# Tuning a nanobody against a phage head-tail connector protein

The target is a phage gp6-like head-tail connector protein from Intestinibacter bartlettii CAG:1329: MITIEEVKVYLGIDYADEGIDKRLEHLIKVSSEYLKGSIGGDFDLSDYRAKELALIVISDLYDNHDLNAKVSGTVRMLVNDFSLQLRMEMRRKNGI

The starting binder is a nanobody (VHH): QVQLQESGGGLVQAGGSLRLSCAASGNTFRIILTGWYRQAPGKEREFVASINWLGLPKYADSVKGRFTISRDNAKNTVYLQMNSLKPEDTAVYYCAVIKTGSRTDPGEYDYWGQGTQVTVSS

In silico complex, binder last:
Amino acid sequence: MITIEEVKVYLGIDYADEGIDKRLEHLIKVSSEYLKGSIGGDFDLSDYRAKELALIVISDLYDNHDLNAKVSGTVRMLVNDFSLQLRMEMRRKNGI
Amino acid sequence: QVQLQESGGGLVQAGGSLRLSCAASGNTFRIILTGWYRQAPGKEREFVASINWLGLPKYADSVKGRFTISRDNAKNTVYLQMNSLKPEDTAVYYCAVIKTGSRTDPGEYDYWGQGTQVTVSS
Repeated sequence: MITIEEVKVYLGIDYADEGIDKRLEHLIKVSSEYLKGSIGGDFDLSDYRAKELALIVISDLYDNHDLNAKVSGTVRMLVNDFSLQLRMEMRRKNGI
Repeated sequence: QVQLQESGGGLVQAGGSLRLSCAASGNTFRIILTGWYRQAPGKEREFVASINWLGLPKYADSVKGRFTISRDNAKNTVYLQMNSLKPEDTAVYYCAVIKTGSRTDPGEYDYWGQGTQVTVSS
């Protein structure tokens, strides 16, 4: 689970603001939905790598004020890299 | 606010080896991708290798099996080990990084080093 406090540390936000907090809660939900849709049902935030990727996605969306909330091309590439890494890890485990 | 300094270049005979270093300083928090690029005289700059936040490497086809990228997080340094060097590897080698929050396309990097010359003689 990603907390709003973790997101604030990652973004460098050191204050409380009701509007910012609502926005960050929204981005936590949107990033989770995006990553589950892109990587699949095995996406699991208990994996620290998945948590770091979620923070990367949130940071990308936070800097983009547009209503479509599209991730950058670089972020899409990193998501695909992680998805590939997870599939390779599952093949190695199952190949025994 | 990231400064990158390449080192380890020089003159080497074909078949030899060199290790390049890319030392990062300044605000290095949240670097998510580090890449090596090279540019020979009269040619466009080309991708060589990259390493992401997971430590997952990627390589250009022309260097696969000969070059290895690695990272030492404690030193904020990325290395490029270059083995079995050929004259066509002669170029200025640049490192570059992407930090989180930048709205960049793949291959567009936020910060670049000044470059280090690699010369491979026949």

The site is largely helical. The binder's CDR1 loop meets target Y10, I56 and L78. CDR2 shares the last two and extends to target D81 and F82, while CDR3 reaches from target Y10 past D60 to T74. Numbering runs sequentially along each chain and follows no antibody scheme.

All structures and binding effects here come from computation, not from measurement. Each round mutates the reference, meaning the best design so far.

## The CDR2 edge

Round 1 makes L56T, which is expected to enhance affinity greatly and is carried forward. The binder's leucine lies against target D81, whereas threonine hydrogen-bonds to target Q85. A small polar residue plausibly suits these polar neighbours, although that bond does not persist in later models. Elsewhere, binder T100 loses contact with target I56.

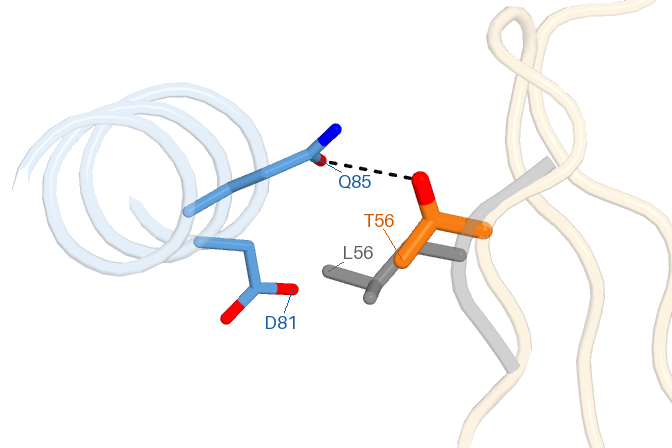
L56T beside target D81 and Q85, with the old side chain in gray, the new one in orange and target residues in blue. These views use one predicted model apiece and draw its polar contacts as dashes; the text follows the consensus of the predictions, so the two can differ.

## CDR3 and CDR1, from target T74 to Y10

In round 2, I98V+T100S is predicted to be beneficial, and both mutations join the reference. Binder position 98 only grazes target T74 before and after. Serine at 100 keeps the hydrogen bond and packing with target Y10 but gives up both with S59. Each mutation trims one carbon, which may ease the loop's fit, but neither can be credited alone.

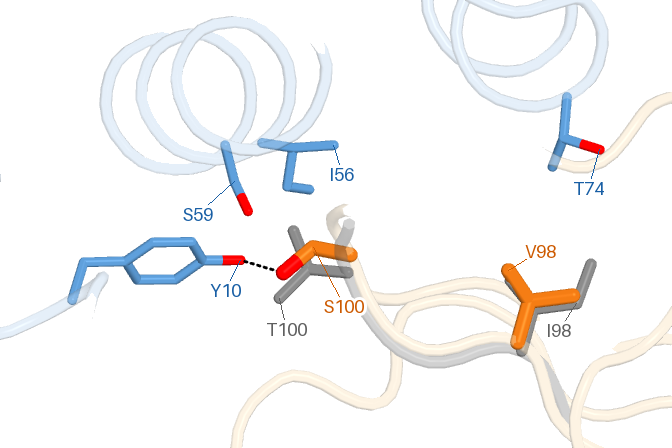
I98V+T100S with target Y10, I56, S59 and T74.

Round 3 tries I32V+V98Q, and affinity is expected to fall sharply. Valine still meets target I56 and L78, and glutamine gains a hydrogen bond and packing with target T74. Binder S100 picks up target I56, while binder R103 loses its bond to the backbone of target D60. Thinner hydrophobic packing or a displaced CDR3 could be responsible. Either way, a new hydrogen bond does not guarantee a better design.

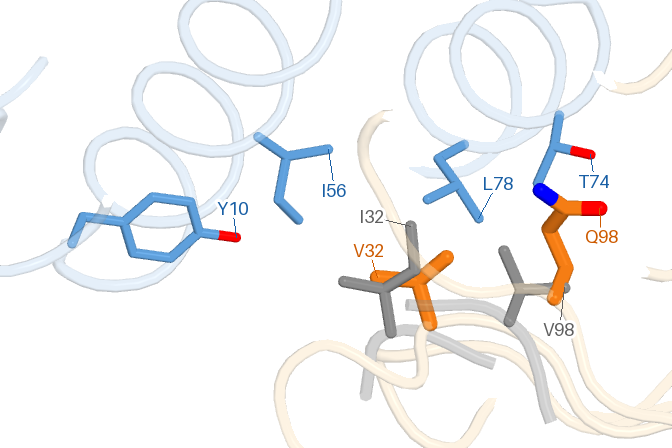
I32V+V98Q with target Y10, I56, T74 and L78.

R103E, in round 4, is predicted to be deleterious. The arginine forms a salt bridge with target D60, hydrogen-bonds to the backbones of D60 and K70, and rests against D60, N64 and S72. Glutamate merely brushes N64 and S72. The likely cost is losing this network and bringing a negative charge near D60, which a new backbone bond between binder T104 and target G73 does not repay.

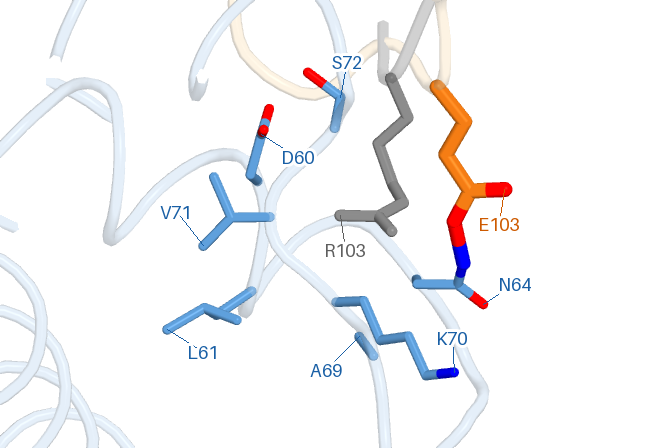
R103E with target D60, N64, K70, S72 and their neighbours.

Round 5 introduces R30L, which is expected to reduce affinity greatly. Binder R30 lies against target Y10 and hydrogen-bonds to its backbone. A leucine side chain cannot make that bond, but the mutant's placement is too uncertain to show what takes its place.

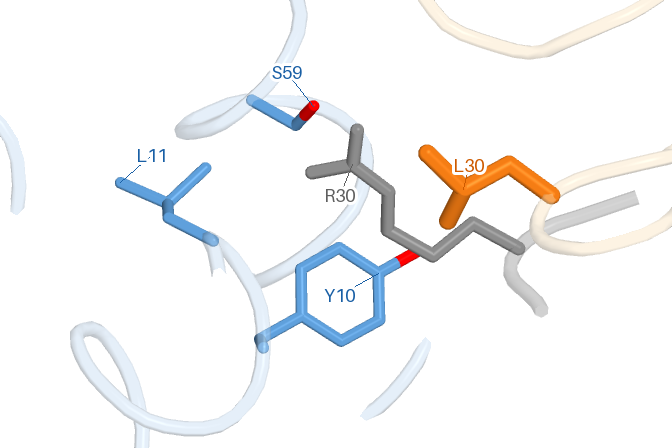
R30L near target Y10, L11 and S59.

## CDR3 along target S59 to D63

Round 6 makes G101R, a mutation predicted to be strongly deleterious. Glycine has only glancing contact with target S59, D60 and D63, and arginine adds just a brush with S72, forming no salt bridge despite the nearby acids. Meanwhile, binder T104 loses its hydrogen bonds to target T74. The damage may therefore be indirect, through a shift farther along the loop.

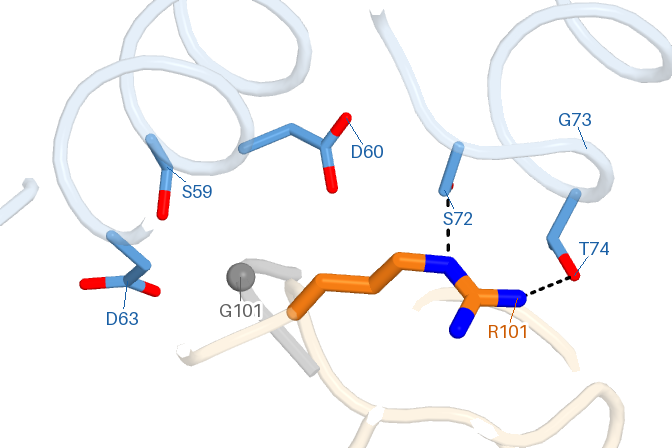
G101R with target S59, D60, D63 and S72 to T74.

In round 7, G101F is predicted to be neutral, so the reference keeps its glycine. The ring settles against target D63, binder S100 gains contact with target I56, and the bonds of binder T104 survive. Bulk alone thus seems not to explain the arginine result.

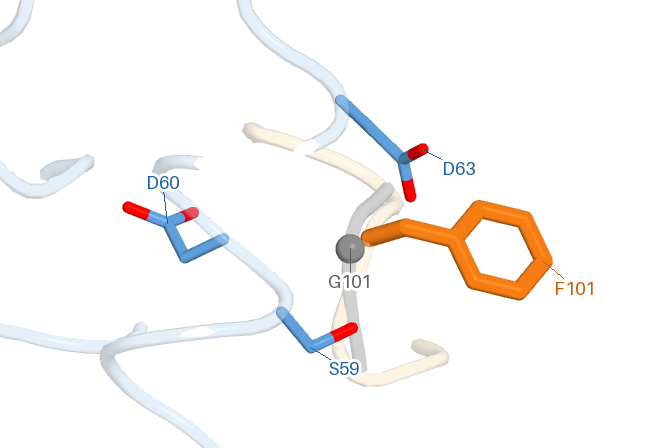
G101F beside target S59, D60 and D63.

S100A, in round 8, is expected to leave affinity about the same and is not adopted. Alanine still sits against target Y10 but cannot hydrogen-bond to it. This suggests that the serine's bond adds little net benefit, as often happens when a hydroxyl could bond to water instead.

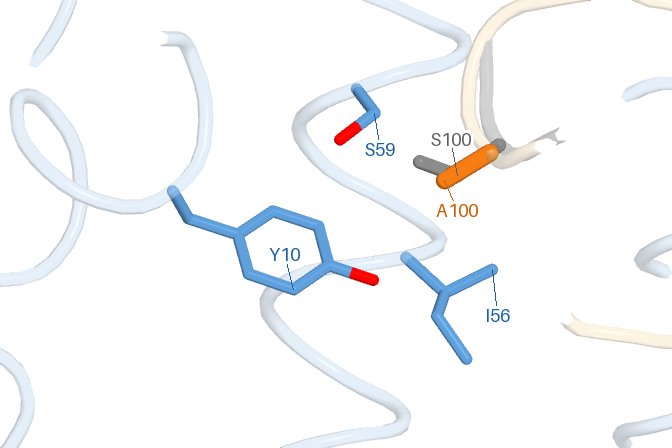
S100A with target Y10, I56 and S59.

## The flanks at target Y10 and F82

Round 9 combines F29L+L54Q, with a neutral predicted effect that leaves the reference unchanged. Binder F29 leans on target Y10, while leucine finds no lasting partner. Glutamine at 54 preserves the contacts with target R49 and F82 and adds a hydrogen bond to Q85, and binder W53 now reaches F82 too. A loss and a gain may cancel, or both may be minor.

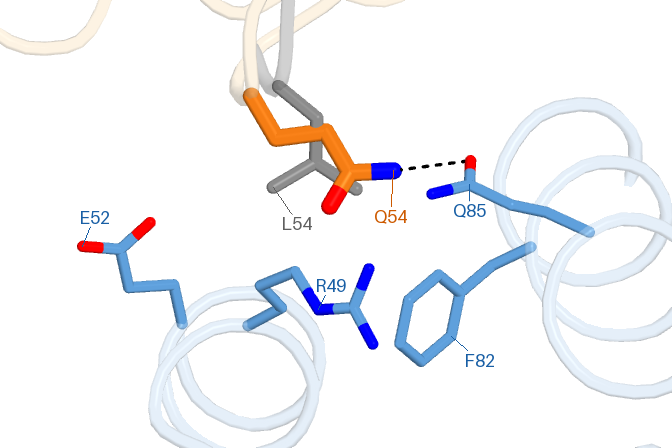
L54Q with target R49, E52, F82 and Q85.

For R30I+L54W in round 10, the prediction is a large drop in affinity. Isoleucine stays against target Y10 but lacks the bond to its backbone. Tryptophan meets target R49 and F82, as leucine does. The resemblance to R30L suggests that position 30 disfavors branched hydrophobic residues, though the bulky tryptophan may share the blame.

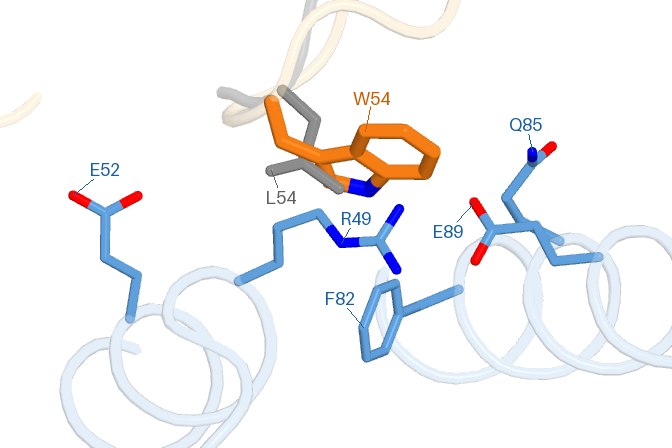
L54W with target R49, E52, F82, Q85 and E89.

## Target T74 and the hydrophobic patch

Round 11 tests S102T+T104I, which is predicted to be deleterious. Binder position 102 goes from no stable contact to skimming target D60, D63 and S72. Isoleucine at 104 retains the main-chain bonds to target T74 but loses the one made by threonine's hydroxyl. That loss is a plausible cause, although the pair does not isolate it.

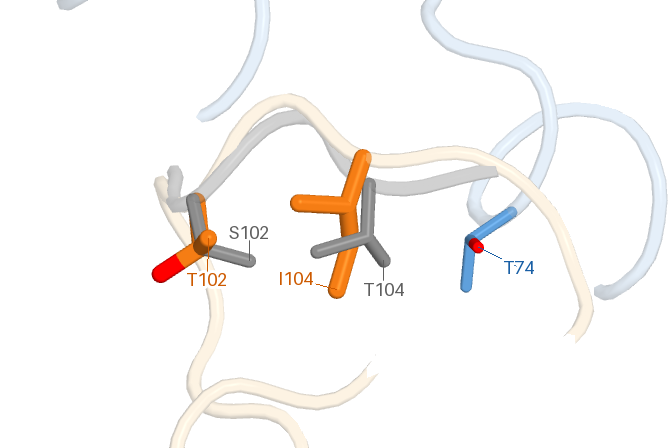
S102T+T104I with target T74.

In round 12, W53R+T104Y is expected to reduce affinity severely. In the reference, binder W53 covers target E52, L53, I56 and L78, and binder T104 bonds to target T74. The mutant cannot be placed reliably, so its contacts are unknown. Putting a charge on a mostly hydrophobic patch could be costly, as could forcing a large ring into the threonine's place.

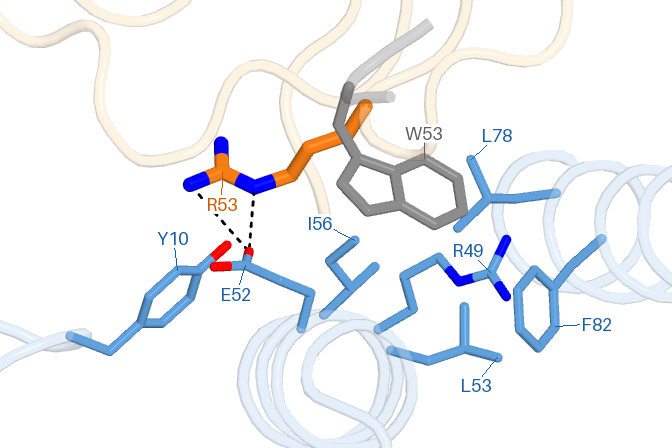
W53R among target residues including E52, L53, I56 and L78.

Round 13 reverses a charge with D105K, which is predicted to be neutral and is not kept. Both residues hydrogen-bond to target T74 through their own backbone, which probably explains the tolerance. Compare binder R103, where the side chain makes the contacts and charge reversal is predicted to hurt.

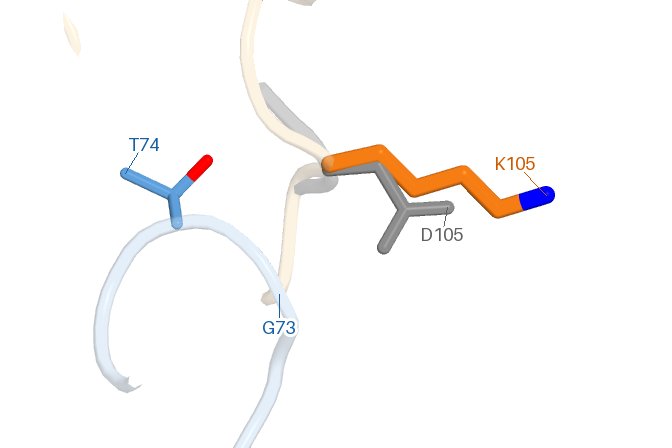
D105K beside target G73 and T74.

## Around target Y10 and S59

T56S+S100F, in round 14, is predicted to be strongly deleterious. In the reference, binder T56 only grazes target Q85, and binder S100 sits against target Y10. No dependable arrangement emerges for the mutant. Crowding by phenylalanine is a reasonable guess, but a contribution from T56S cannot be excluded.

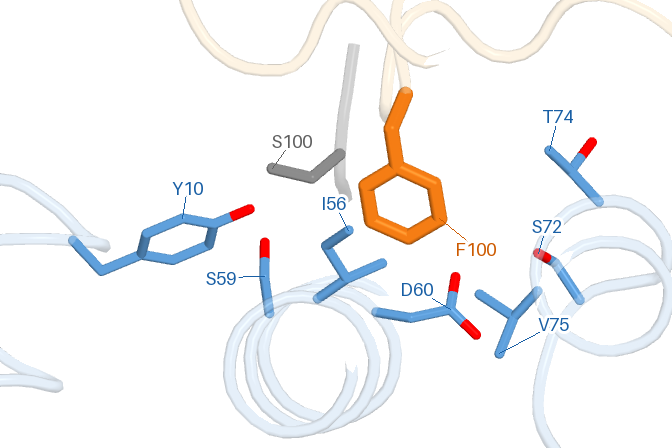
S100F among target residues including Y10, I56, S59 and D60.

Round 15 makes S100T+R103G, and a loss of affinity is expected. Threonine contacts target Y10 and S59, with its hydrogen bond now going to the backbone of target I56 instead of Y10. Glycine gives up the arginine's salt bridge and hydrogen bonds, scarcely reaching target D60 and S72. Binder T104 again gains a backbone bond to target G73. Round 4 makes the missing arginine a likely cause, though threonine may also contribute.

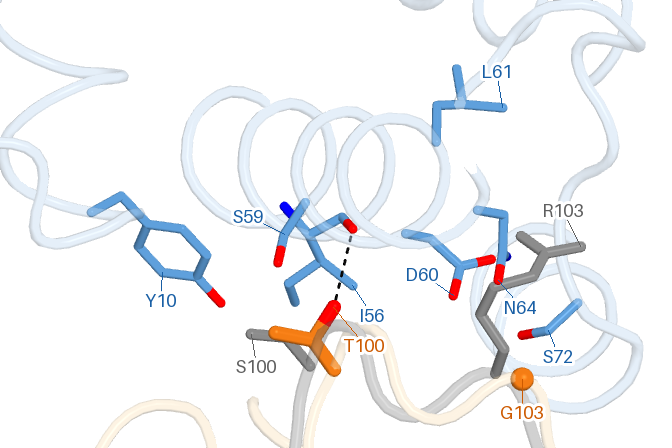
S100T+R103G with target residues including Y10, I56, S59, D60 and S72.

In round 16, S100L is predicted to be deleterious. Leucine loses the hydrogen bond to target Y10 while spreading across Y10, I56, S59 and D60, and binder T104 adds the backbone bond to target G73. Since alanine gives up the same Y10 bond without apparent penalty, the likelier problem is size, or a greasy group pressed against polar residues.

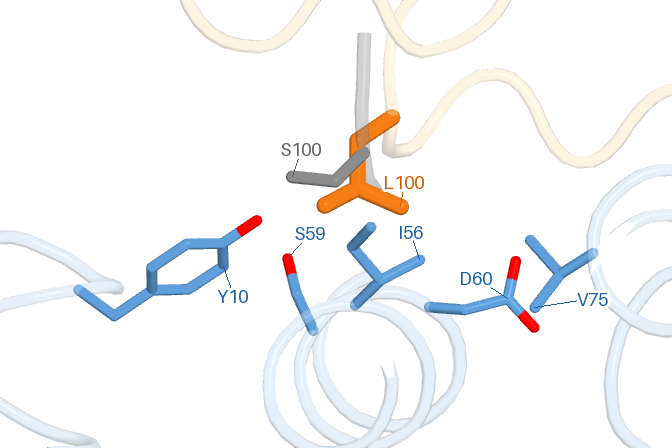
S100L with target Y10, I56, S59, D60 and V75.

Round 17 brings F29W+G101L, which is expected to reduce affinity. Tryptophan keeps the packing against target Y10 and adds a hydrogen bond to its backbone, while leucine rests on target S59 and D63. These apparent gains do not explain the result.

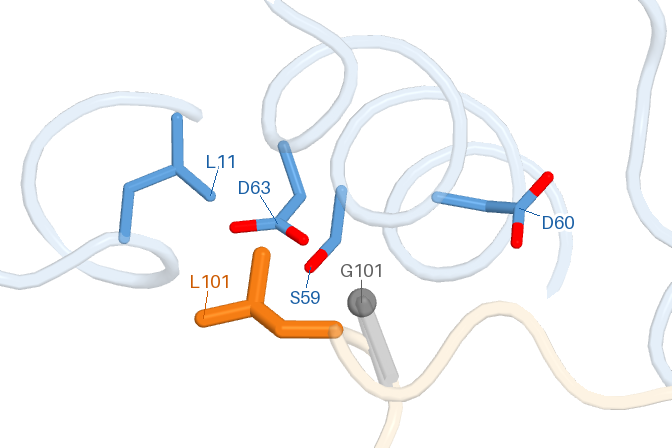
G101L with target L11, S59, D60 and D63.

R30S+T56M, in round 18, is predicted to be neutral, and the reference stands. Serine loses the backbone bond to target Y10 and keeps only faint contact, while methionine lies against target D81 and Q85. Methionine may offset a loss at position 30, or a small polar residue may be acceptable there. Its tolerance also cautions against reading round 1 as a simple rejection of hydrophobic residues at binder position 56.

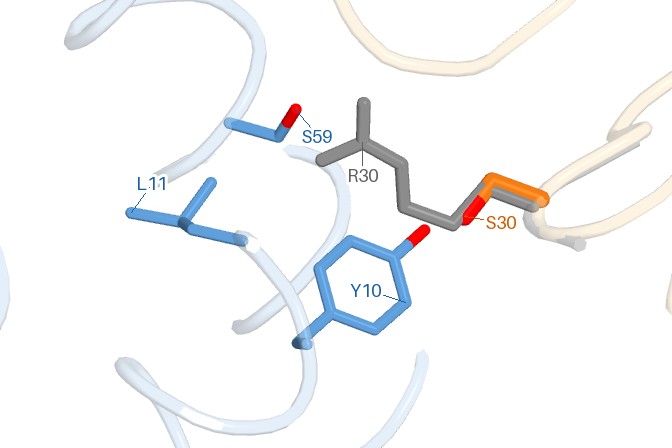
R30S near target Y10, L11 and S59.

## The whole interface

The best design is the reference established in round 2. It carries L56T+I98V+T100S and is predicted to bind far better than the starting nanobody, with a confidently modelled interface.

Its sequence is: QVQLQESGGGLVQAGGSLRLSCAASGNTFRIILTGWYRQAPGKEREFVASINWLGTPKYADSVKGRFTISRDNAKNTVYLQMNSLKPEDTAVYYCAVVKSGSRTDPGEYDYWGQGTQVTVSS

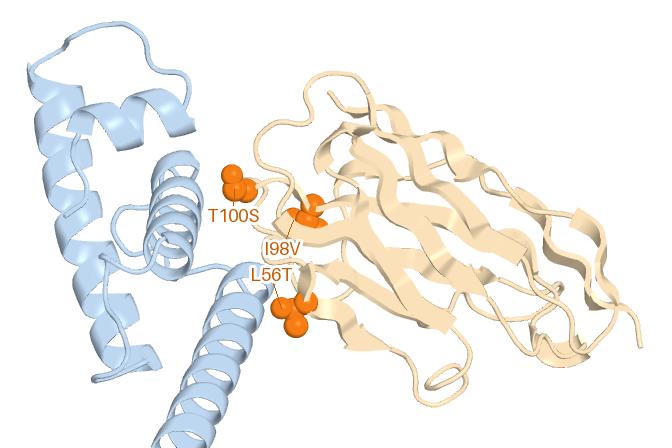
The final complex, with the target in pale blue, the binder in pale orange and the side chains of L56T+I98V+T100S as orange spheres.

The predictions favor a binder that combines hydrophobic cover with polar anchors. Binder I32 and W53 cover target I56 and L78 and are best left large and hydrophobic, although each is changed only in a pair. Arginine at binder 103 is the best-supported anchor, engaging target D60 and the adjoining loop. Threonine is favored at binder 104, where both backbone and hydroxyl bond to target T74. Binder F29 and R30 hold target Y10. The salt bridge from binder K58 to target D81 and the packing of binder P106 near target M77 are present but untested.

Around these anchors, the predictions favor small side chains on the binder: threonine at 56, and serine or alanine at 100 alongside valine at 98. Position 105, which acts through its backbone, accepts either charge tried. The changes to avoid are branched hydrophobic residues at 30, bulk at 100, arginine at 101 and loss of the arginine at 103. Extra contacts alone do not make a better predicted binder, so check each mutation for what it disturbs elsewhere, especially at target D60 and T74.